# Reading an antibody interface on human COQ4

The target is human COQ4 (ubiquinone biosynthesis protein COQ4 homolog), a mitochondrial protein needed to make coenzyme Q. The site is a patch of helices and loops rich in charged and polar side chains, and the binder is an antibody Fv with chains VH and VL.

Target sequence: SDGAGPLYSHHLPTSPLQKGLLAAGSAAMALYNPYRHDMVAVLGETTGHRTLKVLRDQMRRDPEGAQILQERPRISTSTLDLGKLQSLPEGSLGREYLRFLDVNRVSPDTRAPTRFVDDEELAYVIQRYREVHDMLHTLLGMPTNILGEIVVKWFEAVQTGLPMCILGAFFGPIRLGAQSLQVLVSELIPWAVQNGRRAPCVLNLYYERRWEQSLRALREELGITAPPMHVQGLA

Starting design: VH: QVQLVQSGAEVKKPGASVKVSCKASGYTFTDYYMHWVRQAPGQGLEWMGYINPNSGGTYYAQNFKDRVTMTRDTSISTAYMELSRLRSDDTAVYYCAREGKTDYIWGSFDYWGQGTTVTVSS VL: DIVMSQSPSSLSASVGDRVTITCKSSQSVLYSRNNKNYLAWYQQKPGKSPKLLIYWASTRESGVPDRFSGSGSGTDFTLTISSLQPEDFATYYCQQYYSYYTFGQGTKLEIK

Structure prediction before any mutation:
């Protein structure tokens, strides 16, 4: 037969040379404009294979992570009950996630489908990572401005080791002014790295089962401390 | 309050299939995982698997993986378990059981259906 | 799979007695992330569905009399009934819910 069926919906098979070119181009474009989420996605998909295997393997060993891999939950406008999230108590994970979406004017539906990962399970892992990224902003108390995104990238780089996170963490600061850069280096990076090392892998959290959980209680469960300052005031 | 009401007793021949229903009331059906457990006459409890009624995601115990299908209909708050290629040793009482939510991680079974007797005889 | 072993298989006792049922798992059911033992106890009377008594090894379910208590950690667990009542004659099952779900074989408690 022709073997033309995709490994999963939207899969685009590519050669190693094509992956190299996509990785280089997307890295350049993402460094030029960090808000090119499509280029960040391409970079992650073309450079992350080994790291995604490590993440998947550790998820399999964690009972909560294994449940996520088995059930394949999704976070999107079609799977979220926004009315239910609105009805939750102040300070719950779900209510604070909804507040994050409103304040930062973002939607879970802005993410492109996974295309360039040549393994169905690893494609889910990177898709899941992208879908829960906004939870990490909520957990860490970080906005989506340039400084907040860099802080989250440092946390993610420590937690995941994904090349796209490492790139963003090291090169994202190029666009900061002197005051923001000083605060980032002296206060925010040490905080992000310490929390990234201390917390268990945040991909092992089944966030959809935890909407009612107090965000404070969840941070205590993970060992995540309050940020040393309000980042929004530095933008 | 919380109530799980199962379908009635079934008599089947070997090789047939049976589908047992479990209707939930008194709580939000999609918020709690539903499990199926069977008990052969004079024997202990045997876990069969679960369904997440929100997503439809399932996991089946190894002994049943090739023969069981668990589904749900969220519009009528009902879970279903279908066991195919029945054998005489499948004669048992089949229970649905709700997974409790005490820690936002997986839980024990806090409410059970009344049980459905399935008899497989030639 | 984590195998659960109960002892004794059956037990005869009088109203007012203190009874102890033990349960041993083949692997630890203590989850280090939250320091909780994922071990439950159920009561089942003839012709009835099981009823949850204890979860997290030692926490009583709502509505369960305080004469029922659970103890133990890791692999060794105990259900104790401090003063047996006529309604307590039943079969008792332990269950691990750390890695999937496994029940012990049951302990039948009979009136003497």
């Amino acid at each position: 037969s022709d073997g033309a069926g995709p490994l999963y919906s939207h899969h685009l098979p590519t050669s190693p040379l094509q992956k190299g070119l996509l990785a280089a181009g997307s890295a350049a474009m993402a460094l030029y404009n960090p808000y090119r989420h499509d280029m960040v996605a391409v970079l992650g998909e073309t450079t992350g294979h080994r790291t995604l295997k490590v993440l998947r393997d550790q998820m399999r060993r964690d009972p909560e992570g294994a449940q996520i891999l088995q059930e394949r939950p999704r976070i999107s406008t079609s799977t979220l009950d926004l009315g239910k999230l609105q009805s939750l108590p102040e300070g719950s994970l779900g209510r604070e996630y909804l507040r994050f979406l409103d304040v930062n004017r973002v939607s879970p539906d802005t993410r492109a489908p996974t295309r360039f990962v040549d393994d169905e399970e690893l494609a889910y892992v990177i898709q899941r990572y992208r879908e829960v990224h906004d939870m990490l902003h909520t957990l860490l108390g970080m906005p989506t401005n340039i400084l907040g995104e860099i802080v989250v990238k440092w946390f993610e780089a420590v937690q995941t080791g994904l090349p796209m996170c490492i790139l963003g963490a090291f090169f994202g600061p190029i666009r900061l002014g002197a005051q923001s850069l000083q605060v980032l280096v002296s206060e925010l990076i040490p905080w992000a790295v310490q929390n990234g090392r201390r917390a268990p892998c945040v991909l092992n959290l089944y966030y959809e089962r935890r909407w009612e959980q107090s965000l404070r209680a969840l941070r205590e469960e993970l060992g995540i401390t309050a940020p040393p300052m309000h980042v929004q005031g530095l933008a | 309050q919380v109530q799980l009401v199962q379908s009635g007793a079934e008599v089947k021949k070997p090789g047939a299939s049976v589908k047992v229903s479990c209707k939930a009331s008194g709580y939000t059906f999609t918020d709690y995982y539903m499990h199926w457990v069977r008990q052969a006459p004079g024997q202990g409890l045997e876990w069969m698997g679960y369904i997440n009624p929100n997503s439809g995601g399932t996991y089946y115990a190894q002994n049943f993986k090739d023969r069981v299908t668990m589904t749900r209909d969220t519009s009528i708050s009902t879970a279903y378990m279908e066991l195919s290629r029945l054998r005489s040793d499948d004669t048992a009482v089949y229970y649905c059981a709700r997974e409790g939510k005490t820690d936002y991680i997986w839980g024990s079974f806090d409410y059970w259906g009344q049980g459905t007797t399935v008899t497989v005889s030639s | 799979d984590i195998v659960m072993s109960q002892s004794p298989s059956s037990l005869s006792a009088s109203v007012g007695d203190r009874v102890t049922i033990t349960c041993k798992s083949s692997q630890s059911v203590l989850y280090s992330r939250n320091n909780k033992n994922y071990l439950a106890w159920y009561q089942q009377k003839p012709g009835k569905s099981p009823k949850l008594l204890i979860y997290w090894a030692s926490t009583r379910e709502s509505g369960v009399p305080d004469r029922f208590s659970g103890s133990g950690s890791g692999t060794d667990f105990t259900l104790t009934i401090s003063s047996l009542q006529p309604e307590d004659f039943a079969t008792y099952y332990c269950q691990q819910y750390y890695s999937y779900y496994t029940f012990g074989q049951g302990t039948k408690l009979e009136i003497k």

Residues are numbered sequentially along each chain, not by an antibody scheme. All structures and binding effects here come from computation, and none is an experimental observation.

At the start, VH Y33 and VH Y50 hydrogen-bond to target E71, and VH E99 forms a salt bridge with target R209. In CDR-H3, VH Y104 lies against target R210, E212 and Q213, while VH W106 covers target P63 and E64. VL R33 pairs with target D62 and E64. Each mutant is compared with the baseline, the best design so far.

## 1. VH Y59S + E99D + Y104N + I105H

What happens when two tyrosines become small polar residues, an acid shortens and an isoleucine becomes histidine?

Prediction: Binding is far weaker, so the starting design remains the baseline. Before the replacements, VH Y59 rests on target Q70, VH E99 reaches target R209, and VH Y104 covers the loop beside it, while VH I105 only grazes the surface. The mutant cannot be placed reliably, so its contacts are unknown. Lost aromatic surface and a shorter reach for the salt bridge are plausible causes.

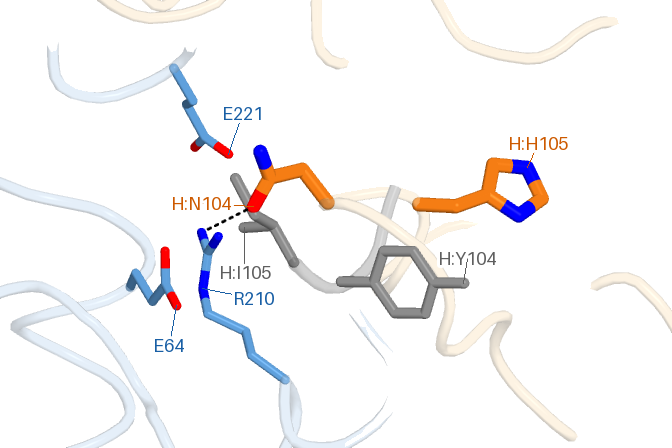
VH Y104N + I105H near target E64, R210 and E221 (blue), with old side chains gray, new ones orange and the old binder overlaid on the new pose. Each close-up shows one of several predicted models, with close polar atoms joined by dashes; some don't hold up in repeat predictions, and the text doesn't count them.

## 2. VH Y33Q + Y50H + E99M + W106V

Can glutamine, histidine, methionine and valine stand in for three aromatics and an acid?

Prediction: The mutant binds more weakly and is dropped. It removes both tyrosine hydroxyls that bond to target E71, the charge facing target R209, and the broad ring over target P63 and E64. No dependable pose emerges, and any of these losses could contribute.

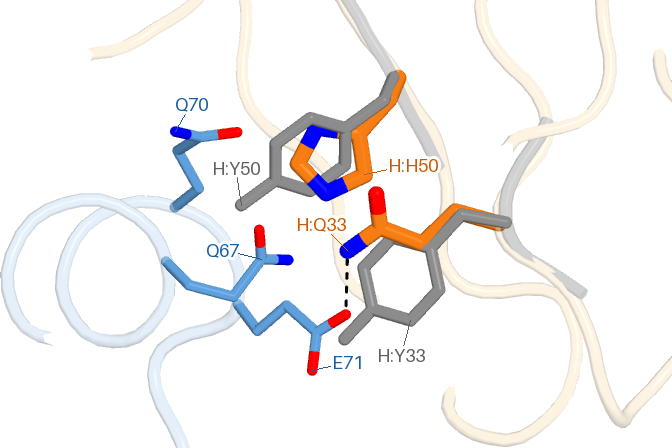
VH Y33Q + Y50H near target Q67, Q70 and E71, with the old binder overlaid on the new pose.

## 3. VH Y59K + K65Q + T102P + VL Y100W

What follows from three VH replacements and a larger ring in CDR-L3?

Prediction: Binding is far stronger, and all four replacements enter the baseline. VL Y100 has no lasting contact, whereas VL W100 lies against target A66 and Q70. VH K59 keeps the tyrosine's contact with target Q70, plausibly through its long hydrocarbon stem. Framework position VH 65 and loop position VH 102 stay off the target, and VH Y33 loses its hydrogen bond to target Y206. The tryptophan is the visible addition, but this mutant does not isolate it.

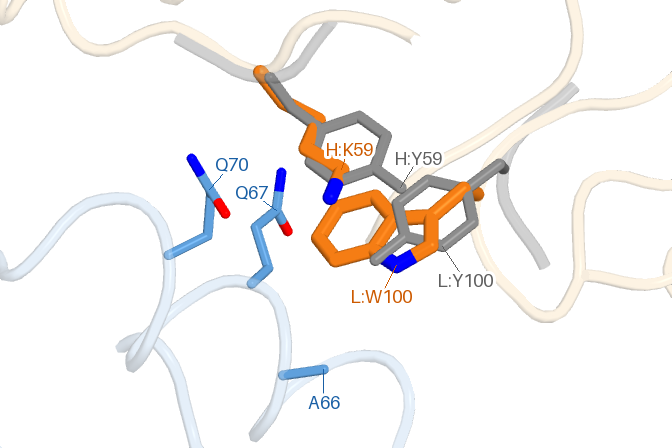
VL Y100W + VH Y59K beside target A66, Q67 and Q70.

## 4. VH K101R + P102Y + VL W100Y

How does the design respond to arginine and tyrosine in CDR-H3, with tyrosine back at VL 100?

Prediction: Far weaker binding leaves the baseline in place. VH R101 gains a salt bridge to target E212 and a hydrogen bond to the backbone of target R209, and VH I105 also adds contacts. VH Y102 makes none, and VL Y100 gives up target A66 and Q70. Added polar contacts evidently do not guarantee a better design.

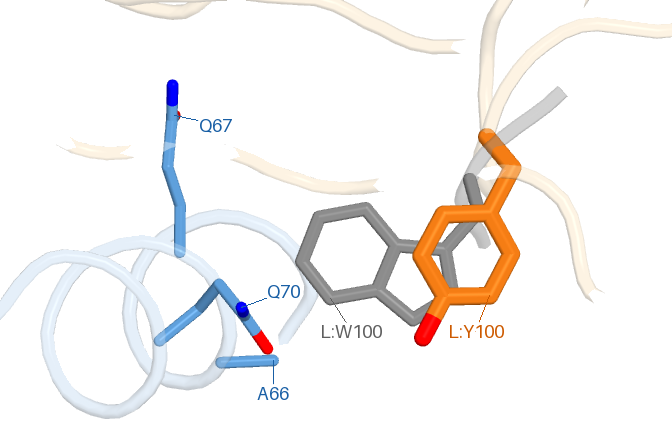
VL W100Y beside target A66, Q67 and Q70.

## 5. VH R98K + D103N + I105Y + VL Y38W

What do two bulkier side chains and two conservative replacements bring?

Prediction: Binding is probably weaker, and the mutant is set aside. VH I105 only brushes target E64 and R210, while VH Y105 lies against target R210 and E221 and hydrogen-bonds to the latter. The other three positions have no stable contact before or after, so the contacts do not explain the apparent decline.

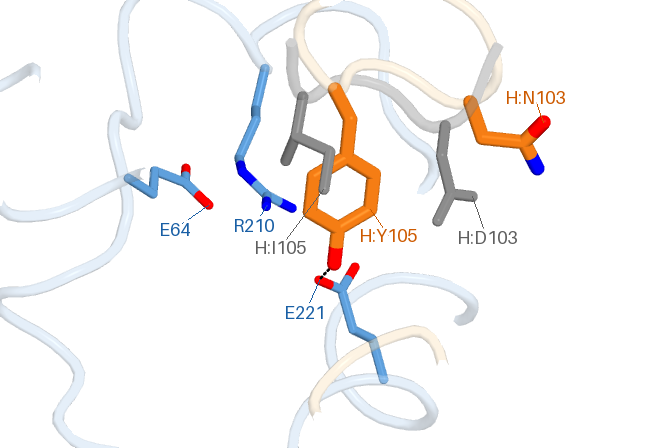
VH I105Y + D103N with target E64, R210 and E221.

## 6. VH D103N + S108Y

Does it matter if CDR-H3 loses a negative charge and gains a ring?

Prediction: Binding is about the same, and the baseline stays. Neither position engages the target in either form. Elsewhere, VH Y33 regains its bond to target Y206 and VH Y104 settles against target R210, with no clear benefit.

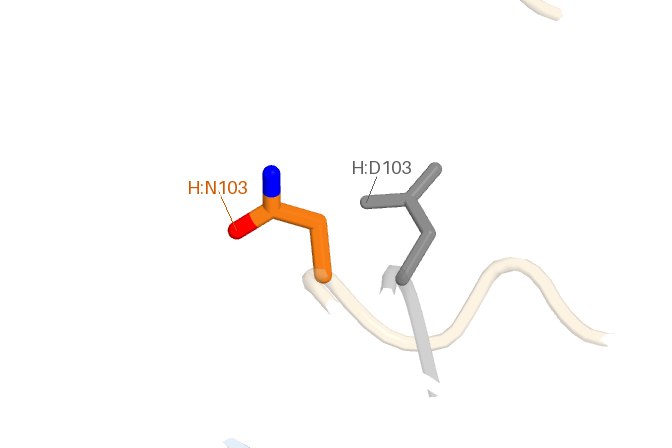
VH D103N, with no target residue near enough to draw.

## 7. VH S55T + D103N

What if the same asparagine comes with a threonine in CDR-H2?

Prediction: There is little change in binding, and neither replacement is kept. VH S55 skims target E71, while VH T55 holds no contact. VH K101 gains a salt bridge to target E212 as VH Y104 loses touch with that residue, so the rearrangements may offset each other.

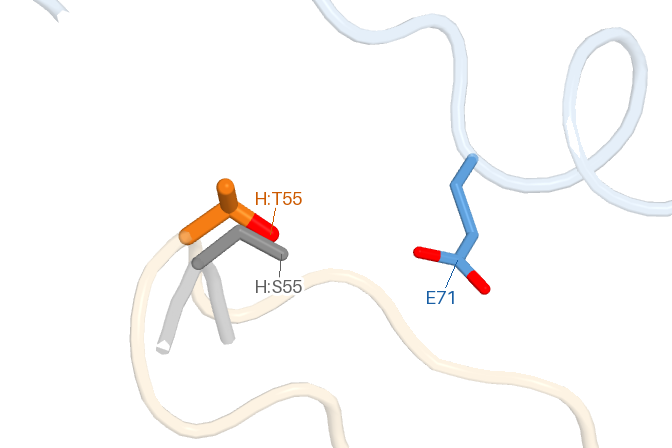
VH S55T near target E71.

## 8. VH S55R + P102T + I105F + S108Y

How do an arginine, a restored threonine and two new aromatics fare together?

Prediction: Slightly stronger binding makes this the baseline. Of the four new residues, only VH F105 steadily meets the target, resting against E221. Its neighbour VH Y104 gains backbone-mediated hydrogen bonds with target R210 and Q213, although VH W106 leaves target P63. A ring at VH 105 may seat the loop better than isoleucine does, but its share of the gain is uncertain.

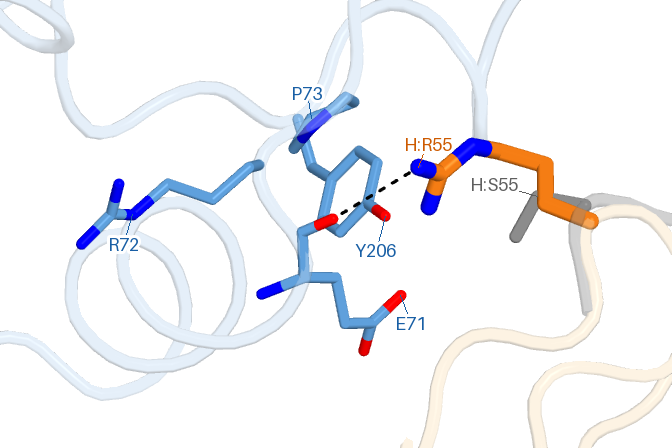
VH S55R with target E71, R72, P73 and Y206.

## 9. VH R55S + D103N + VL W100Y

What happens when VH 55 and VL 100 revert and VH 103 becomes neutral?

Prediction: This mutant binds far more weakly and is discarded. In the baseline, VL W100 spans target A66, Q67 and Q70, while neither VH residue has a lasting contact. The mutant has no trustworthy pose. Tyrosine at VL 100 is the replacement shared with mutant 4, making it the leading suspect.

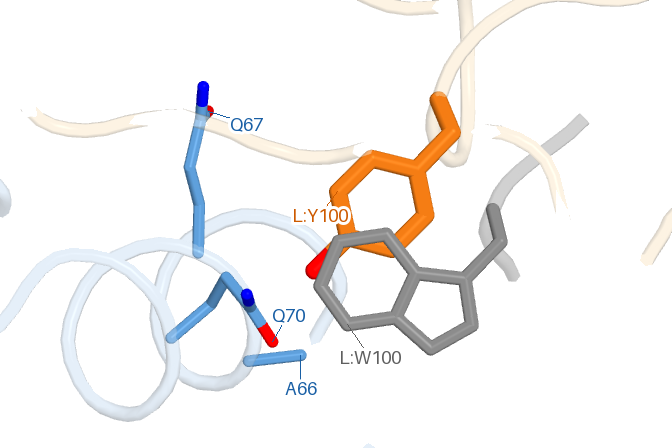
VL W100Y with target A66, Q67 and Q70.

## 10. VH F105Y + VL Y97H

What comes of adding a hydroxyl at VH 105 and a histidine in CDR-L3?

Prediction: Binding is slightly stronger, and both replacements carry forward. VH Y105 keeps the ring against target E221 and adds a hydrogen bond, a natural pairing of hydroxyl and carboxylate. VL 97 stays off the target. VL Y38 now meets target P63, while VL R33 loses a salt bridge to target E221. The same tyrosine appears in mutant 5, so any benefit may depend on the accompanying replacements.

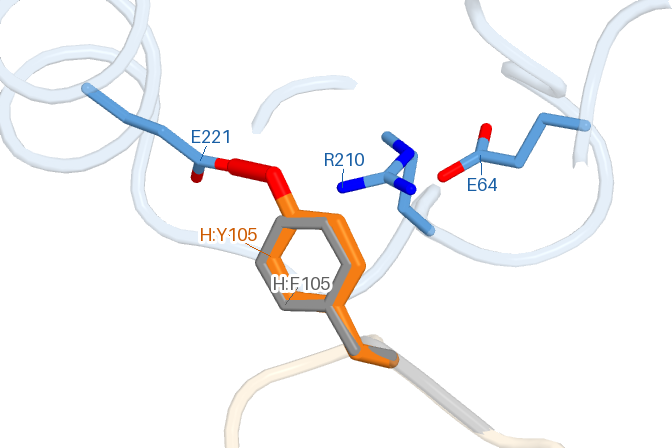
VH F105Y with target E64, R210 and E221.

## 11. VH R55S + D103H + VL H97Y

How does histidine at VH 103 behave alongside two reversions?

Prediction: Binding comes out slightly weaker, so the baseline holds. VH R55 only grazes target T79, and none of the new residues makes a stable contact. VH W106, however, loses its hydrogen bond to target Q67 and its packing against target Y206 and R209, meeting target P63 instead. This suggests an indirect effect on CDR-H3.

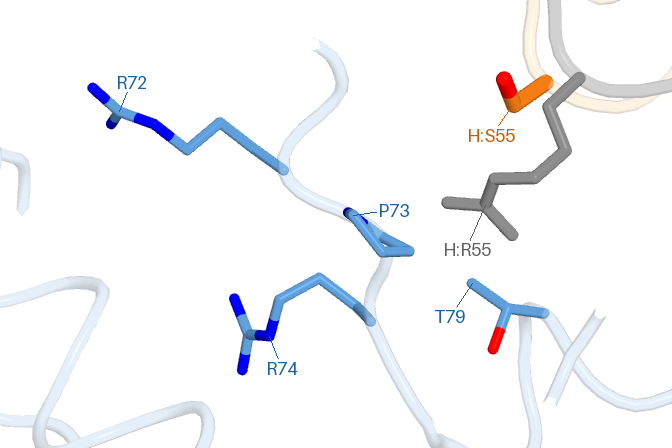
VH R55S near target R72, P73, R74 and T79.

## 12. VH R55S + D103N + VL H97Y

And if those reversions come with asparagine at VH 103?

Prediction: Binding is essentially unchanged, and the baseline is retained. The new residues again sit clear of the target, and VL Y38 loses target P63. Only VH 103 differs from mutant 11, which points to histidine as the small liability there. VL H97 looks dispensable, hinting that VH Y105 supplies the gain in mutant 10.

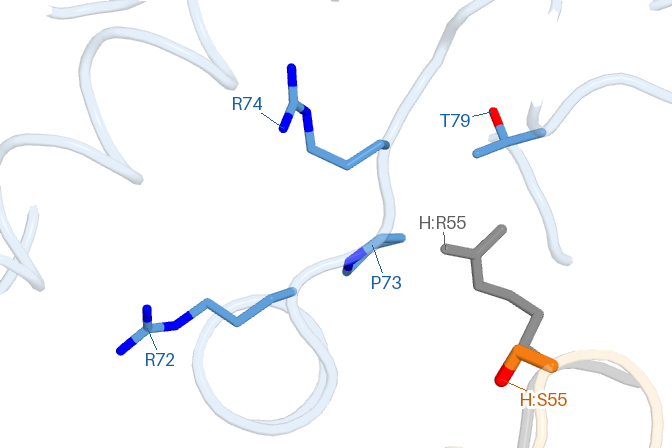
VH R55S shown with target R72, P73, R74 and T79.

## 13. VH R55T + D103N

What does threonine in place of arginine do, paired with that asparagine?

Prediction: The mutant binds about as well as the baseline and is not adopted. The glancing contact with target T79 disappears, as does the packing of VH W106 against target Y206. VH 55 appears to tolerate quite different side chains.

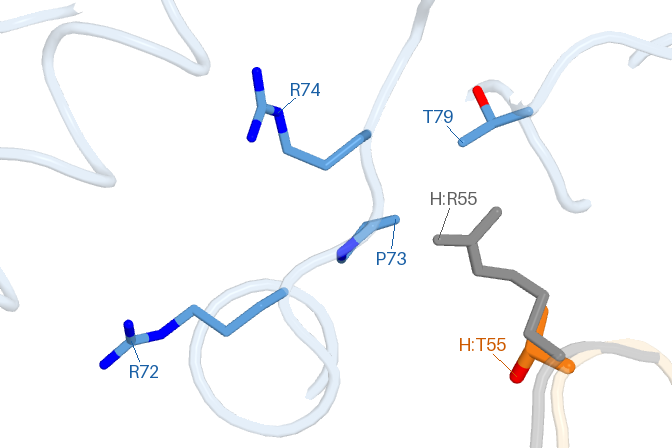
VH R55T near target R72, P73, R74 and T79.

## 14. VL W100D

What happens when a small acid replaces the CDR-L3 tryptophan?

Prediction: Binding stays about level, and the baseline keeps its tryptophan. VL D100 loses the packing against target A66, Q67 and Q70, while VH Y104 regains a hydrogen bond to the backbone of target Q213. That packing is therefore not essential here. Mutants 3, 4 and 9 may reflect a penalty for tyrosine more than a reward for tryptophan, though the contacts do not reveal why.

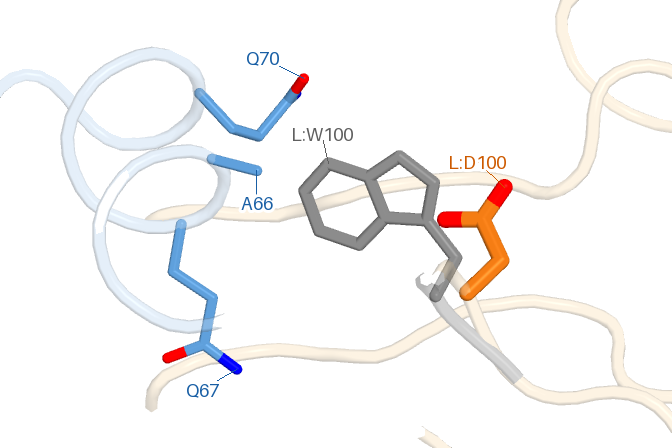
VL W100D beside target A66, Q67 and Q70.

## The final design

The best design is mutant 10, with predicted binding far stronger than at the start. It carries VH S55R + Y59K + K65Q + I105Y + S108Y and VL Y97H + Y100W.

Final sequence: VH: QVQLVQSGAEVKKPGASVKVSCKASGYTFTDYYMHWVRQAPGQGLEWMGYINPNRGGTKYAQNFQDRVTMTRDTSISTAYMELSRLRSDDTAVYYCAREGKTDYYWGYFDYWGQGTTVTVSS VL: DIVMSQSPSSLSASVGDRVTITCKSSQSVLYSRNNKNYLAWYQQKPGKSPKLLIYWASTRESGVPDRFSGSGSGTDFTLTISSLQPEDFATYYCQQHYSWYTFGQGTKLEIK

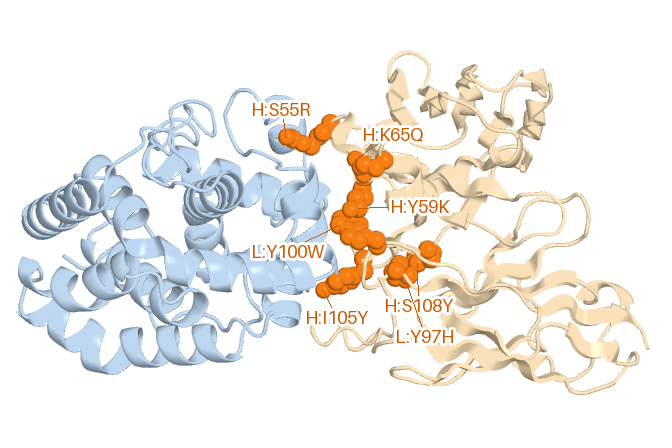
The final complex, with the target pale blue, the binder pale orange and side chains that differ from the start as orange spheres.

## What this target wants

The predictions favor aromatics that both pack and hydrogen-bond: VH Y33 and Y50 at target E71, VH Y104 along target R210, E212 and Q213, and VH W106 among target E64, Q67, Y206 and R209. A ring at VH 105, preferably tyrosine, appears to suit target E221. Complementary charges accompany these, with VH E99 facing target R209 and VL R33 facing target E64, while VL Y31, Y38 and Y98 surround target P63. Most of these roles rest on modelled contacts or grouped replacements.

The predictions allow arginine, serine or threonine at VH 55, aspartate or asparagine at VH 103, and tryptophan or aspartate at VL 100. They argue mildly against histidine at VH 103, and more firmly against designs that restore tyrosine at VL 100 or replace the contacting VH aromatics together with VH E99.